The target is a type II toxin-antitoxin system VapC family toxin from Aquibium.

Target sequence: MPVVVDASVAYHWTIPTDHTAAAVSLLSTKVGLIAPDLIIPEVSNALFTTANRAPEFAQRIVDGIEFLPRWFSEIAPTSPLRFEAWRLASDLRHPVYDCFYLALAVQRGVKMITLDTHFIRKVEQNPALADTVLHIDEHLRA

Starting minibinder sequence: MTIEEMQERVFEVAEEIADLPSEEEERHKELAKELNELLHEISRQDPKVWSHLVLEVQERNEEEIKKLNN

Structure prediction before any mutation:
Amino acid sequence: MPVVVDASVAYHWTIPTDHTAAAVSLLSTKVGLIAPDLIIPEVSNALFTTANRAPEFAQRIVDGIEFLPRWFSEIAPTSPLRFEAWRLASDLRHPVYDCFYLALAVQRGVKMITLDTHFIRKVEQNPALADTVLHIDEHLRA
Amino acid sequence: MTIEEMQERVFEVAEEIADLPSEEEERHKELAKELNELLHEISRQDPKVWSHLVLEVQERNEEEIKKLNN
């Protein structure tokens, strides 16, 4: 069964941080990684912001943009997810962008893996969704 | 250690972290530290190697998934 991965994890495949060891370990779990195609503009924008602030990463960022879709077993279109993402955003009182990732996870009956603890707490408040989103460290230890 | 040897060690450590039981907290911390040190040294020696490393880890993962689905 695959897992959904968001931009908060994927960013660290390009930019080394304290989170990179966990992010790279996720690529060795024998589990396919999937995301909605929203992953492309989200990671690209985060890398653009990093390039403006940290020019030493310029070549790495160019490579990261080039390789981005290849890190995933599947990048799914967002259009079929739009109604569920809207409903989830309304239910959670949360911006719709994160809810596209959650909607994909719900549609496929799989987990969403993230570093966003605020989003995890929001989702956990809804008992029907409580086990759908995991912090990457919790997932790796499971 | 050559850069190729460090890359192979990255693959081994990442897989070991992924398979490590949750009660092995100190071992997890040791492996995460080693992985971070390897990734930083690879990045220092050749930033272009970094870009291909993540892709290679994913390609190996896809090969393993394919074996499990046969």
């Amino acid at each position: 069964m695959p897992v959904v991965v968001d931009a908060s994890v994927a960013y660290h495949w390009t930019i080394p941080t304290d989170h990179t060891a966990a992010a790279v370990s996720l690529l060795s779990t024998k589990v396919g990684l999937i995301a909605p195609d929203l992953i492309i503009p989200e990671v690209s924008n985060a890398l653009f912001t990093t390039a403006n602030r940290a020019p030493e990463f310029a070549q790495r960022i160019v490579d990261g943009i080039e390789f981005l879709p290849r890190w995933f077993s599947e990048i799914a279109p967002t259009s079929p997810l739009r109604f569920e993402a809207w409903r989830l955003a309304s239910d959670l009182r949360h911006p719709v962008y994160d809810c596209f990732y959650l909607a994909l996870a719900v549609q496929r009956g799989v987990k969403m893996i993230t570093l966003d603890t605020h989003f995890i707490r929001k989702v956990e408040q809804n008992p029907a969704l409580a086990d759908t989103v995991l912090h990457i460290d919790e997932h790796l230890r499971a | 250690m050559t850069i190729e040897e460090m890359q192979e060690r990255v693959f081994e450590v990442a897989e070991e972290i992924a398979d490590l039981p949750s009660e092995e907290e100190e071992r997890h911390k040791e492996l995460a530290k080693e992985l971070n040190e390897l990734l930083h040294e690879i990045s220092r020696q050749d930033p272009k190697v970094w870009s291909h490393l993540v892709l290679e880890v994913q390609e190996r993962n896809e090969e393993e998934i394919k074996k499990l689905n046969n």

All structures and all gains or losses in binding described here are computed predictions, and none has been checked by measurement.

## Variant 1

What does Leu35Arg + Asn61Tyr do to the starting binder?

The pair is computed to be strongly unfavorable, so the start remains the incumbent. Originally, Leu35 rests on target Ala21, while Asn61 hydrogen-bonds to the backbone of target Lys30 and Val31. The variant cannot be placed reliably, so its contacts are unknown, and neither substitution can be blamed alone.

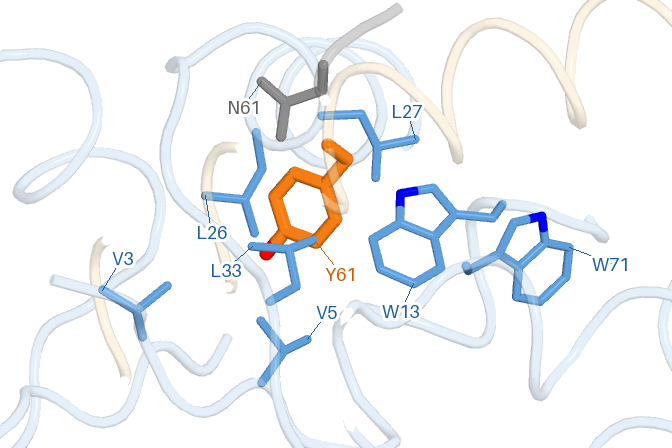
Asn61Tyr overlaid on the earlier pose near target Trp13, Leu27 and Trp71, with the old side chain gray, the new one orange and target residues blue. These views use one predicted model apiece and draw its polar contacts as dashes; the discussion ignores those that don't recur across predictions.

## Variant 2

Does Ala14Ser in helix 1 make a difference?

Predicted binding is essentially unchanged, and alanine stays. Alanine grazes target Val24, Ser25 and Ser28, and the similarly small serine only brushes Val24 and Ser28.

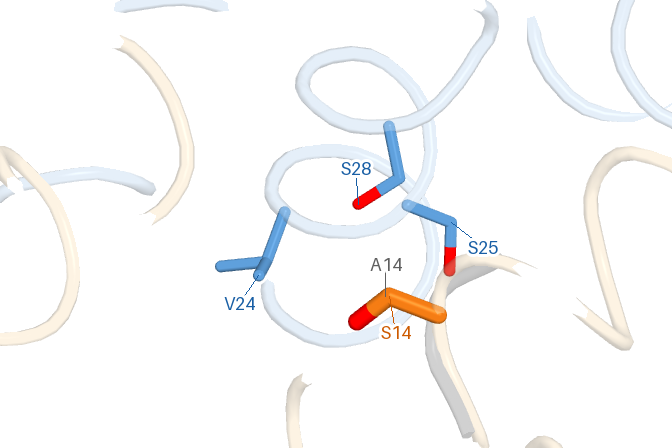
Ala14Ser beside target Val24, Ser25 and Ser28.

## Variant 3

What about the neighboring Glu15Ser?

It is computed to be neutral and is not kept. Glutamate skims target Ser28 and Lys30, and serine just Ser28, so there is apparently little to lose.

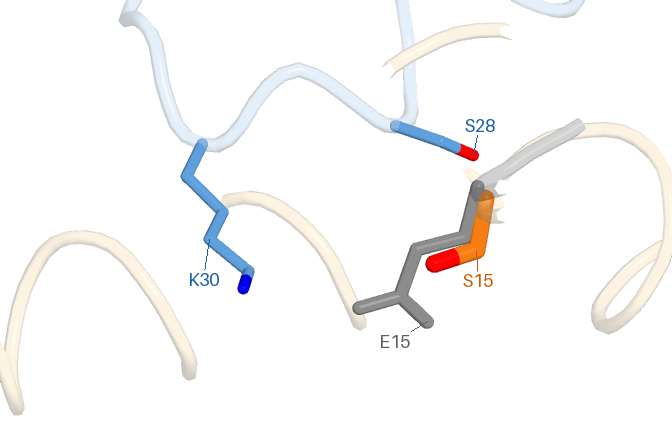
Glu15Ser with target Ser28 and Lys30.

## Variant 4

How does Ala32Met in helix 2 fare?

This variant is expected to be a much stronger binder and becomes the incumbent. Alanine hardly reaches target Ala21, whereas methionine lies against both Ala21 and Ala22. Its long nonpolar chain probably fills space above those small residues. Elsewhere, binder His28 gains contact with target Leu140 and Arg141, although binder Trp50 loses a hydrogen bond.

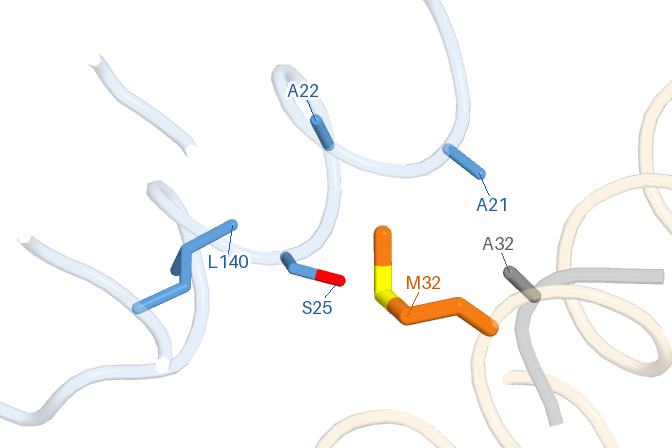
Ala32Met near target Ala21, Ala22, Ser25 and Leu140.

## Variant 5

What follows from Trp50Gln + Gln58Phe + Glu62His in helix 3?

A much weaker binder is expected, and the incumbent stands. Trp50 had covered target Trp13, Thr14, Pro16, Thr20 and Arg60; Gln58 had met target Leu27 and Trp71; and Glu62 had hydrogen-bonded to target Ser73. No dependable binding arrangement emerges. Losing the broad tryptophan ring may contribute, but its effect is not isolated.

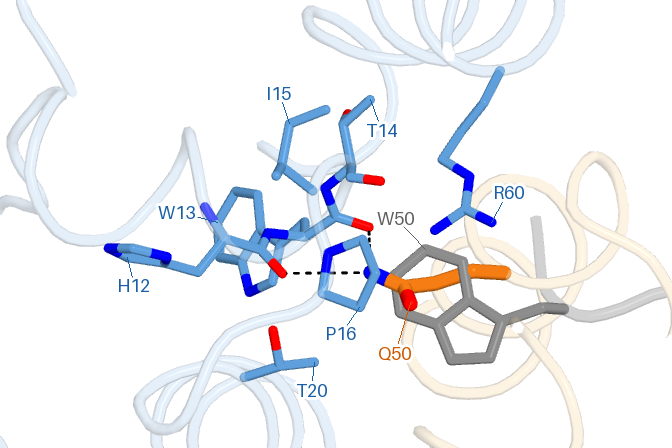
Trp50Gln among target Trp13, Thr14, Pro16, Thr20 and Arg60.

## Variant 6

How does helix 1 respond to Ala14Leu + Ala18Val?

The combination is computed to be favorable, and both substitutions carry forward. Leu14 settles against target Val24, Ser25 and Ser28, where alanine made only glancing contact. Val18, like its predecessor, merely skims target Ser28 and Thr29. The contacts suggest that leucine's reach helps, although it is not tested alone.

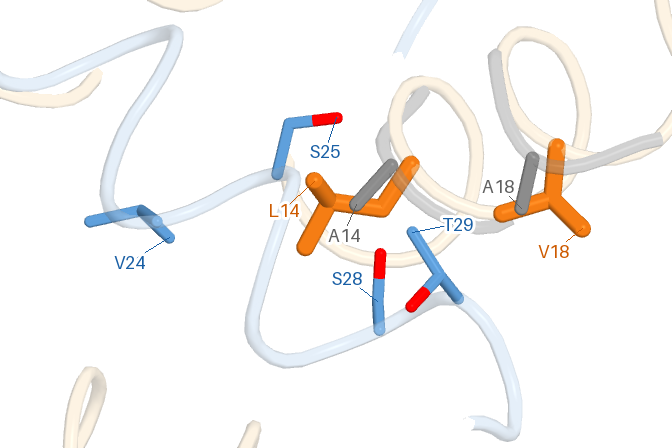
Ala14Leu + Ala18Val facing target Val24, Ser25, Ser28 and Thr29.

## Variant 7

What is the effect of Leu39Met + Trp50Tyr + Ser51Met?

The result is expected to be a stronger binder, making it the new incumbent. Met51 retains serine's contacts with target Asp63 and Phe67 and adds Thr14, Arg60 and Trp71. Tyr50 touches the target more lightly than tryptophan did, and Met39 keeps target Thr20 but leaves Val24.

Hydrogen bonds also appear from binder Asn36 to the target Ala21 backbone, and from the binder Val54 backbone to target Trp71. Wider packing at position 51 plausibly helps, but the credit belongs to the set.

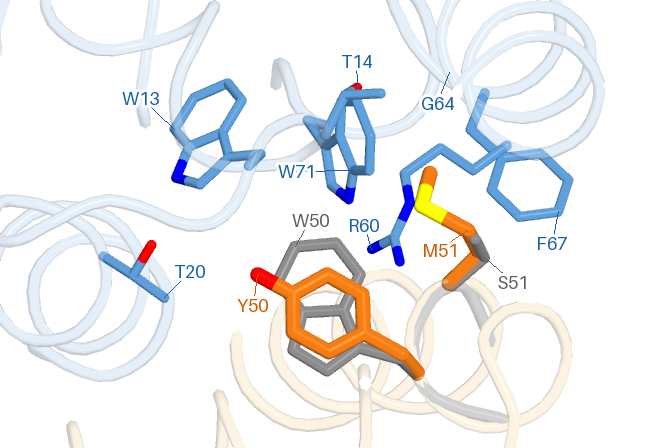
Ser51Met + Trp50Tyr amid target Trp13, Thr14, Arg60, Phe67 and Trp71.

## Variant 8

Where does Glu25Asp + Leu35Ile + Lys48Leu lead?

The set is computed to be unfavorable and is dropped. Leu48 cannot keep lysine's salt bridge to target Asp63, and the binder Val54 hydrogen bond disappears. These losses may outweigh the salt bridge that Asp25 gains with target Arg141. Ile35 meets target Ala21, as leucine did.

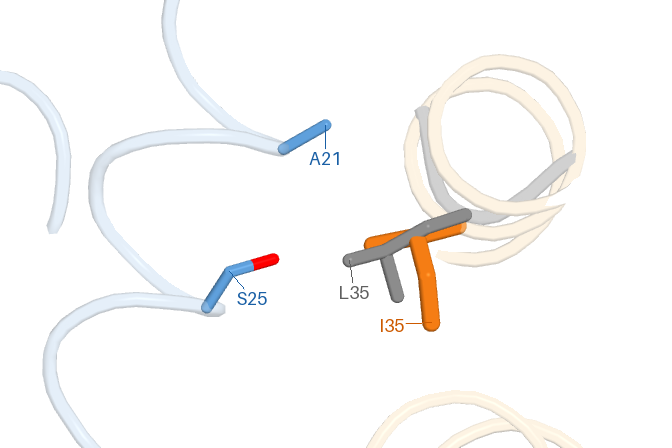
Leu35Ile next to target Ala21 and Ser25.

## Variant 9

What happens with Tyr50Ile alone?

It is computed to be highly unfavorable, so tyrosine remains. The ring lightly spans target His12, Trp13, Thr14, Pro16, Thr20 and Arg60, whereas isoleucine packs only against Arg60. Binder Asn36 and His40 also lose hydrogen bonds to the target backbone. A broad aromatic side chain may help seat the binder even through light contacts.

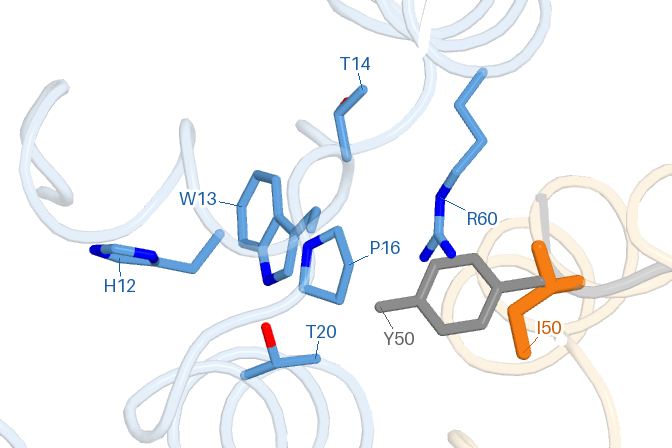
Tyr50Ile with target His12, Trp13, Pro16 and Arg60.

## Variant 10

How does Glu25Asn + Leu55Phe + Glu64Leu compare with the incumbent?

It is expected to be a weaker binder and is set aside. Phe55 keeps target Phe67 but loses leucine's contact with Arg70. Binder Met51 and His52 both come off target Phe67, perhaps displaced by the ring. Leu64 packs more closely against target Lys30, while position 25 still only grazes target Arg141.

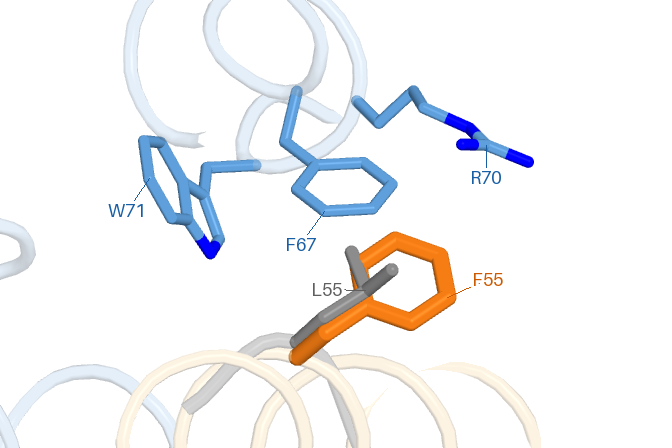
Leu55Phe beside target Phe67, Arg70 and Trp71.

## Variant 11

Does reversing a charge with Glu25Arg matter?

The computed effect is negligible, and glutamate is retained. It scarcely touches target Arg141, and the new arginine finds no lasting partner, suggesting a peripheral position.

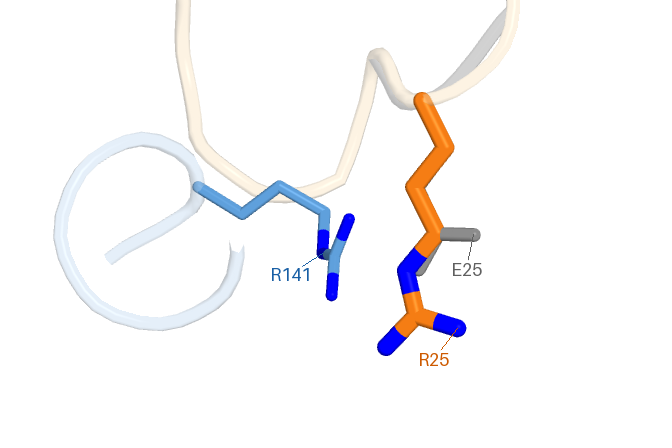
Glu25Arg near target Arg141.

## Variant 12

What comes of Glu62Ala?

About equal binding is expected, leaving the incumbent in place. Alanine gives up glutamate's hydrogen bond and packing with target Ser73. That interaction seems dispensable, possibly because water can satisfy the same polar groups.

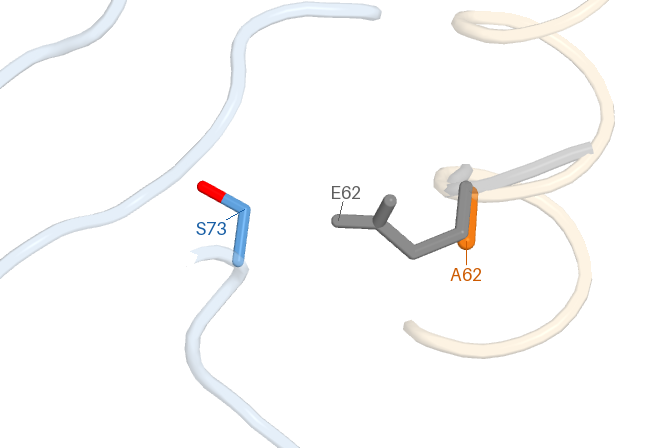
Glu62Ala opposite target Ser73.

## Variant 13

How does Met51His affect binding?

The substitution is computed to be unfavorable, so methionine stays. Histidine keeps target Thr14, Arg60 and Phe67 but loses Asp63 and Trp71. The binder Val54 hydrogen bond also goes, although Tyr50 gains one to the target His12 backbone. A flexible nonpolar chain probably fits this partly aromatic site better than a rigid polar ring.

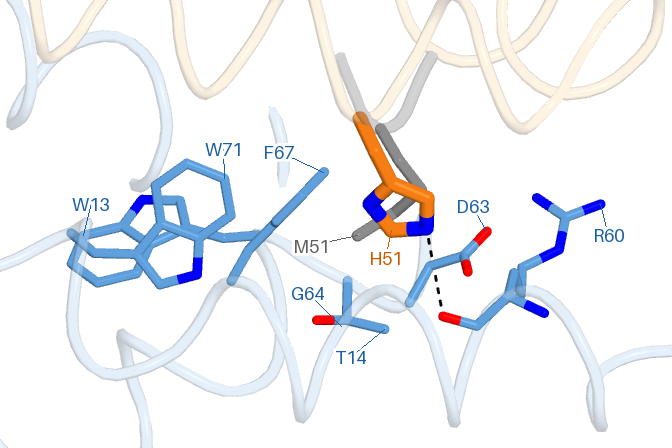
Met51His among target Thr14, Arg60, Asp63, Phe67 and Trp71.

## Variant 14

What does Pro21Phe + Glu23Gln + Gln58Met produce?

It gives what is expected to be a far weaker binder, and nothing is kept. In the binder loop, Phe21 loses proline's backbone hydrogen bond to target Arg141, and Gln23 makes no persistent contact. Met58 still meets target Leu27 and Trp71 and adds Arg70, but lacks glutamine's hydrogen bond to the Trp71 backbone. Either region could be responsible.

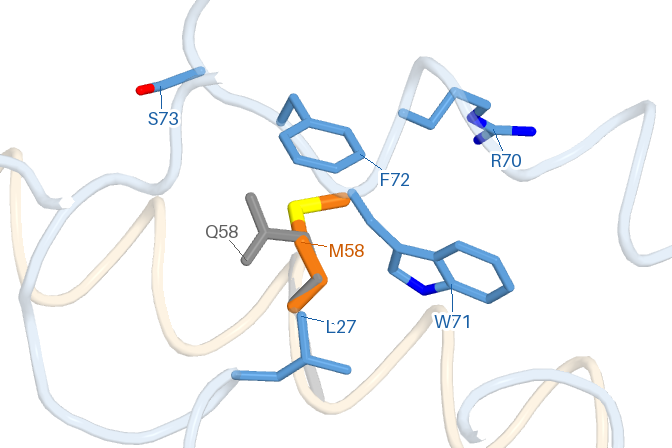
Gln58Met with target Leu27, Arg70 and Trp71.

## Variant 15

How does Leu55Tyr + Leu68Glu turn out?

Together they are computed to be unfavorable, and both leucines remain. Tyr55 keeps target Arg70 but leaves Phe67, while Glu68 exchanges packing against target Lys30 for a salt bridge. Binder His52 also loses target Phe67, and binder Glu59 loses its salt bridge to target Arg70. A ring at position 55 may again disturb its neighbors.

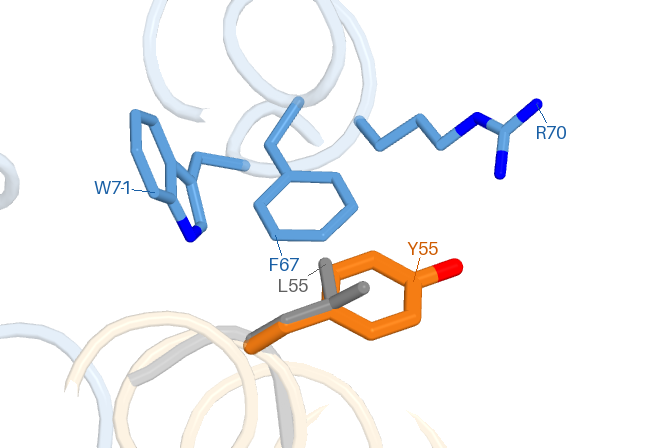
Leu55Tyr alongside target Phe67, Arg70 and Trp71.

## Variant 16

What does Asn61His do on its own?

A much weaker binder is expected, so asparagine is kept. Histidine trades hydrogen bonds to the backbone of target Lys30 and Val31 for bonding to the Thr29 backbone, and loses contact with Leu27. The compact amide seems to offer a geometry that rings cannot, consistent with the earlier variant containing Asn61Tyr.

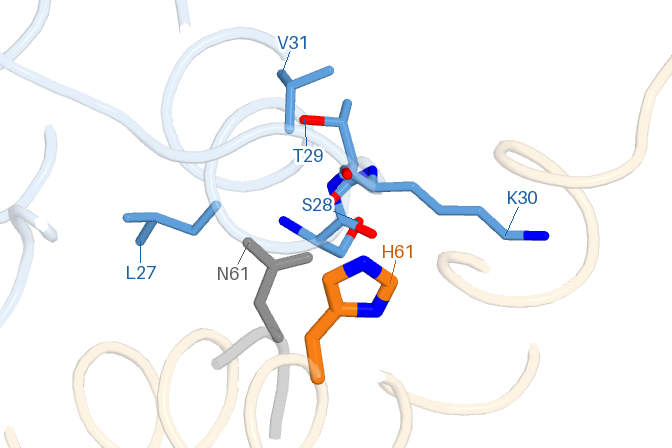
Asn61His near target Leu27, Thr29, Lys30 and Val31.

## What the target wants

The best design carries Ala14Leu + Ala18Val + Ala32Met + Leu39Met + Trp50Tyr + Ser51Met and is expected to be a much stronger binder than the start.

Final sequence: MTIEEMQERVFEVLEEIVDLPSEEEERHKELMKELNELMHEISRQDPKVYMHLVLEVQERNEEEIKKLNN

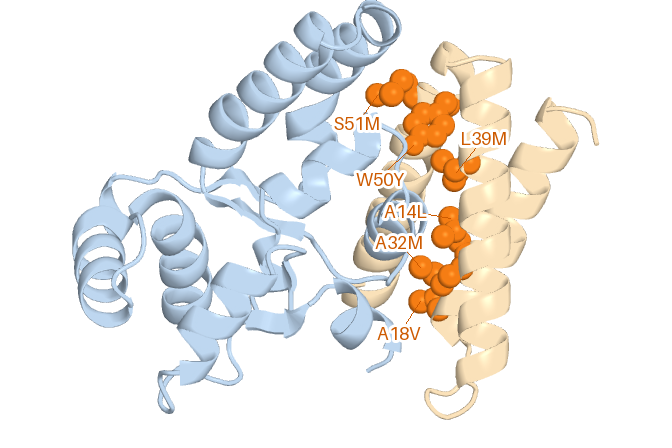
The final complex, with the target pale blue, the binder pale orange and side chains that differ from the start as orange spheres.

The predictions favor nonpolar side chains with enough reach: methionine at binder position 32 over target Ala21 and Ala22, methionine at 51 against target Phe67 and Trp71, and probably leucine at 14 beside target Val24. They also favor an aromatic ring at binder position 50 and asparagine at 61 to bond with the target backbone.

Less directly, combined substitutions support keeping binder Lys48 opposite target Asp63, Leu55 on target Phe67 and Arg70, and the hydrogen bonds of binder Pro21 and Gln58. Binder positions 15, 25 and 62 appear tolerant of the single changes tried. The predictions argue against isoleucine at 50, histidine at 51 or 61 and, more tentatively, aromatic rings at 55.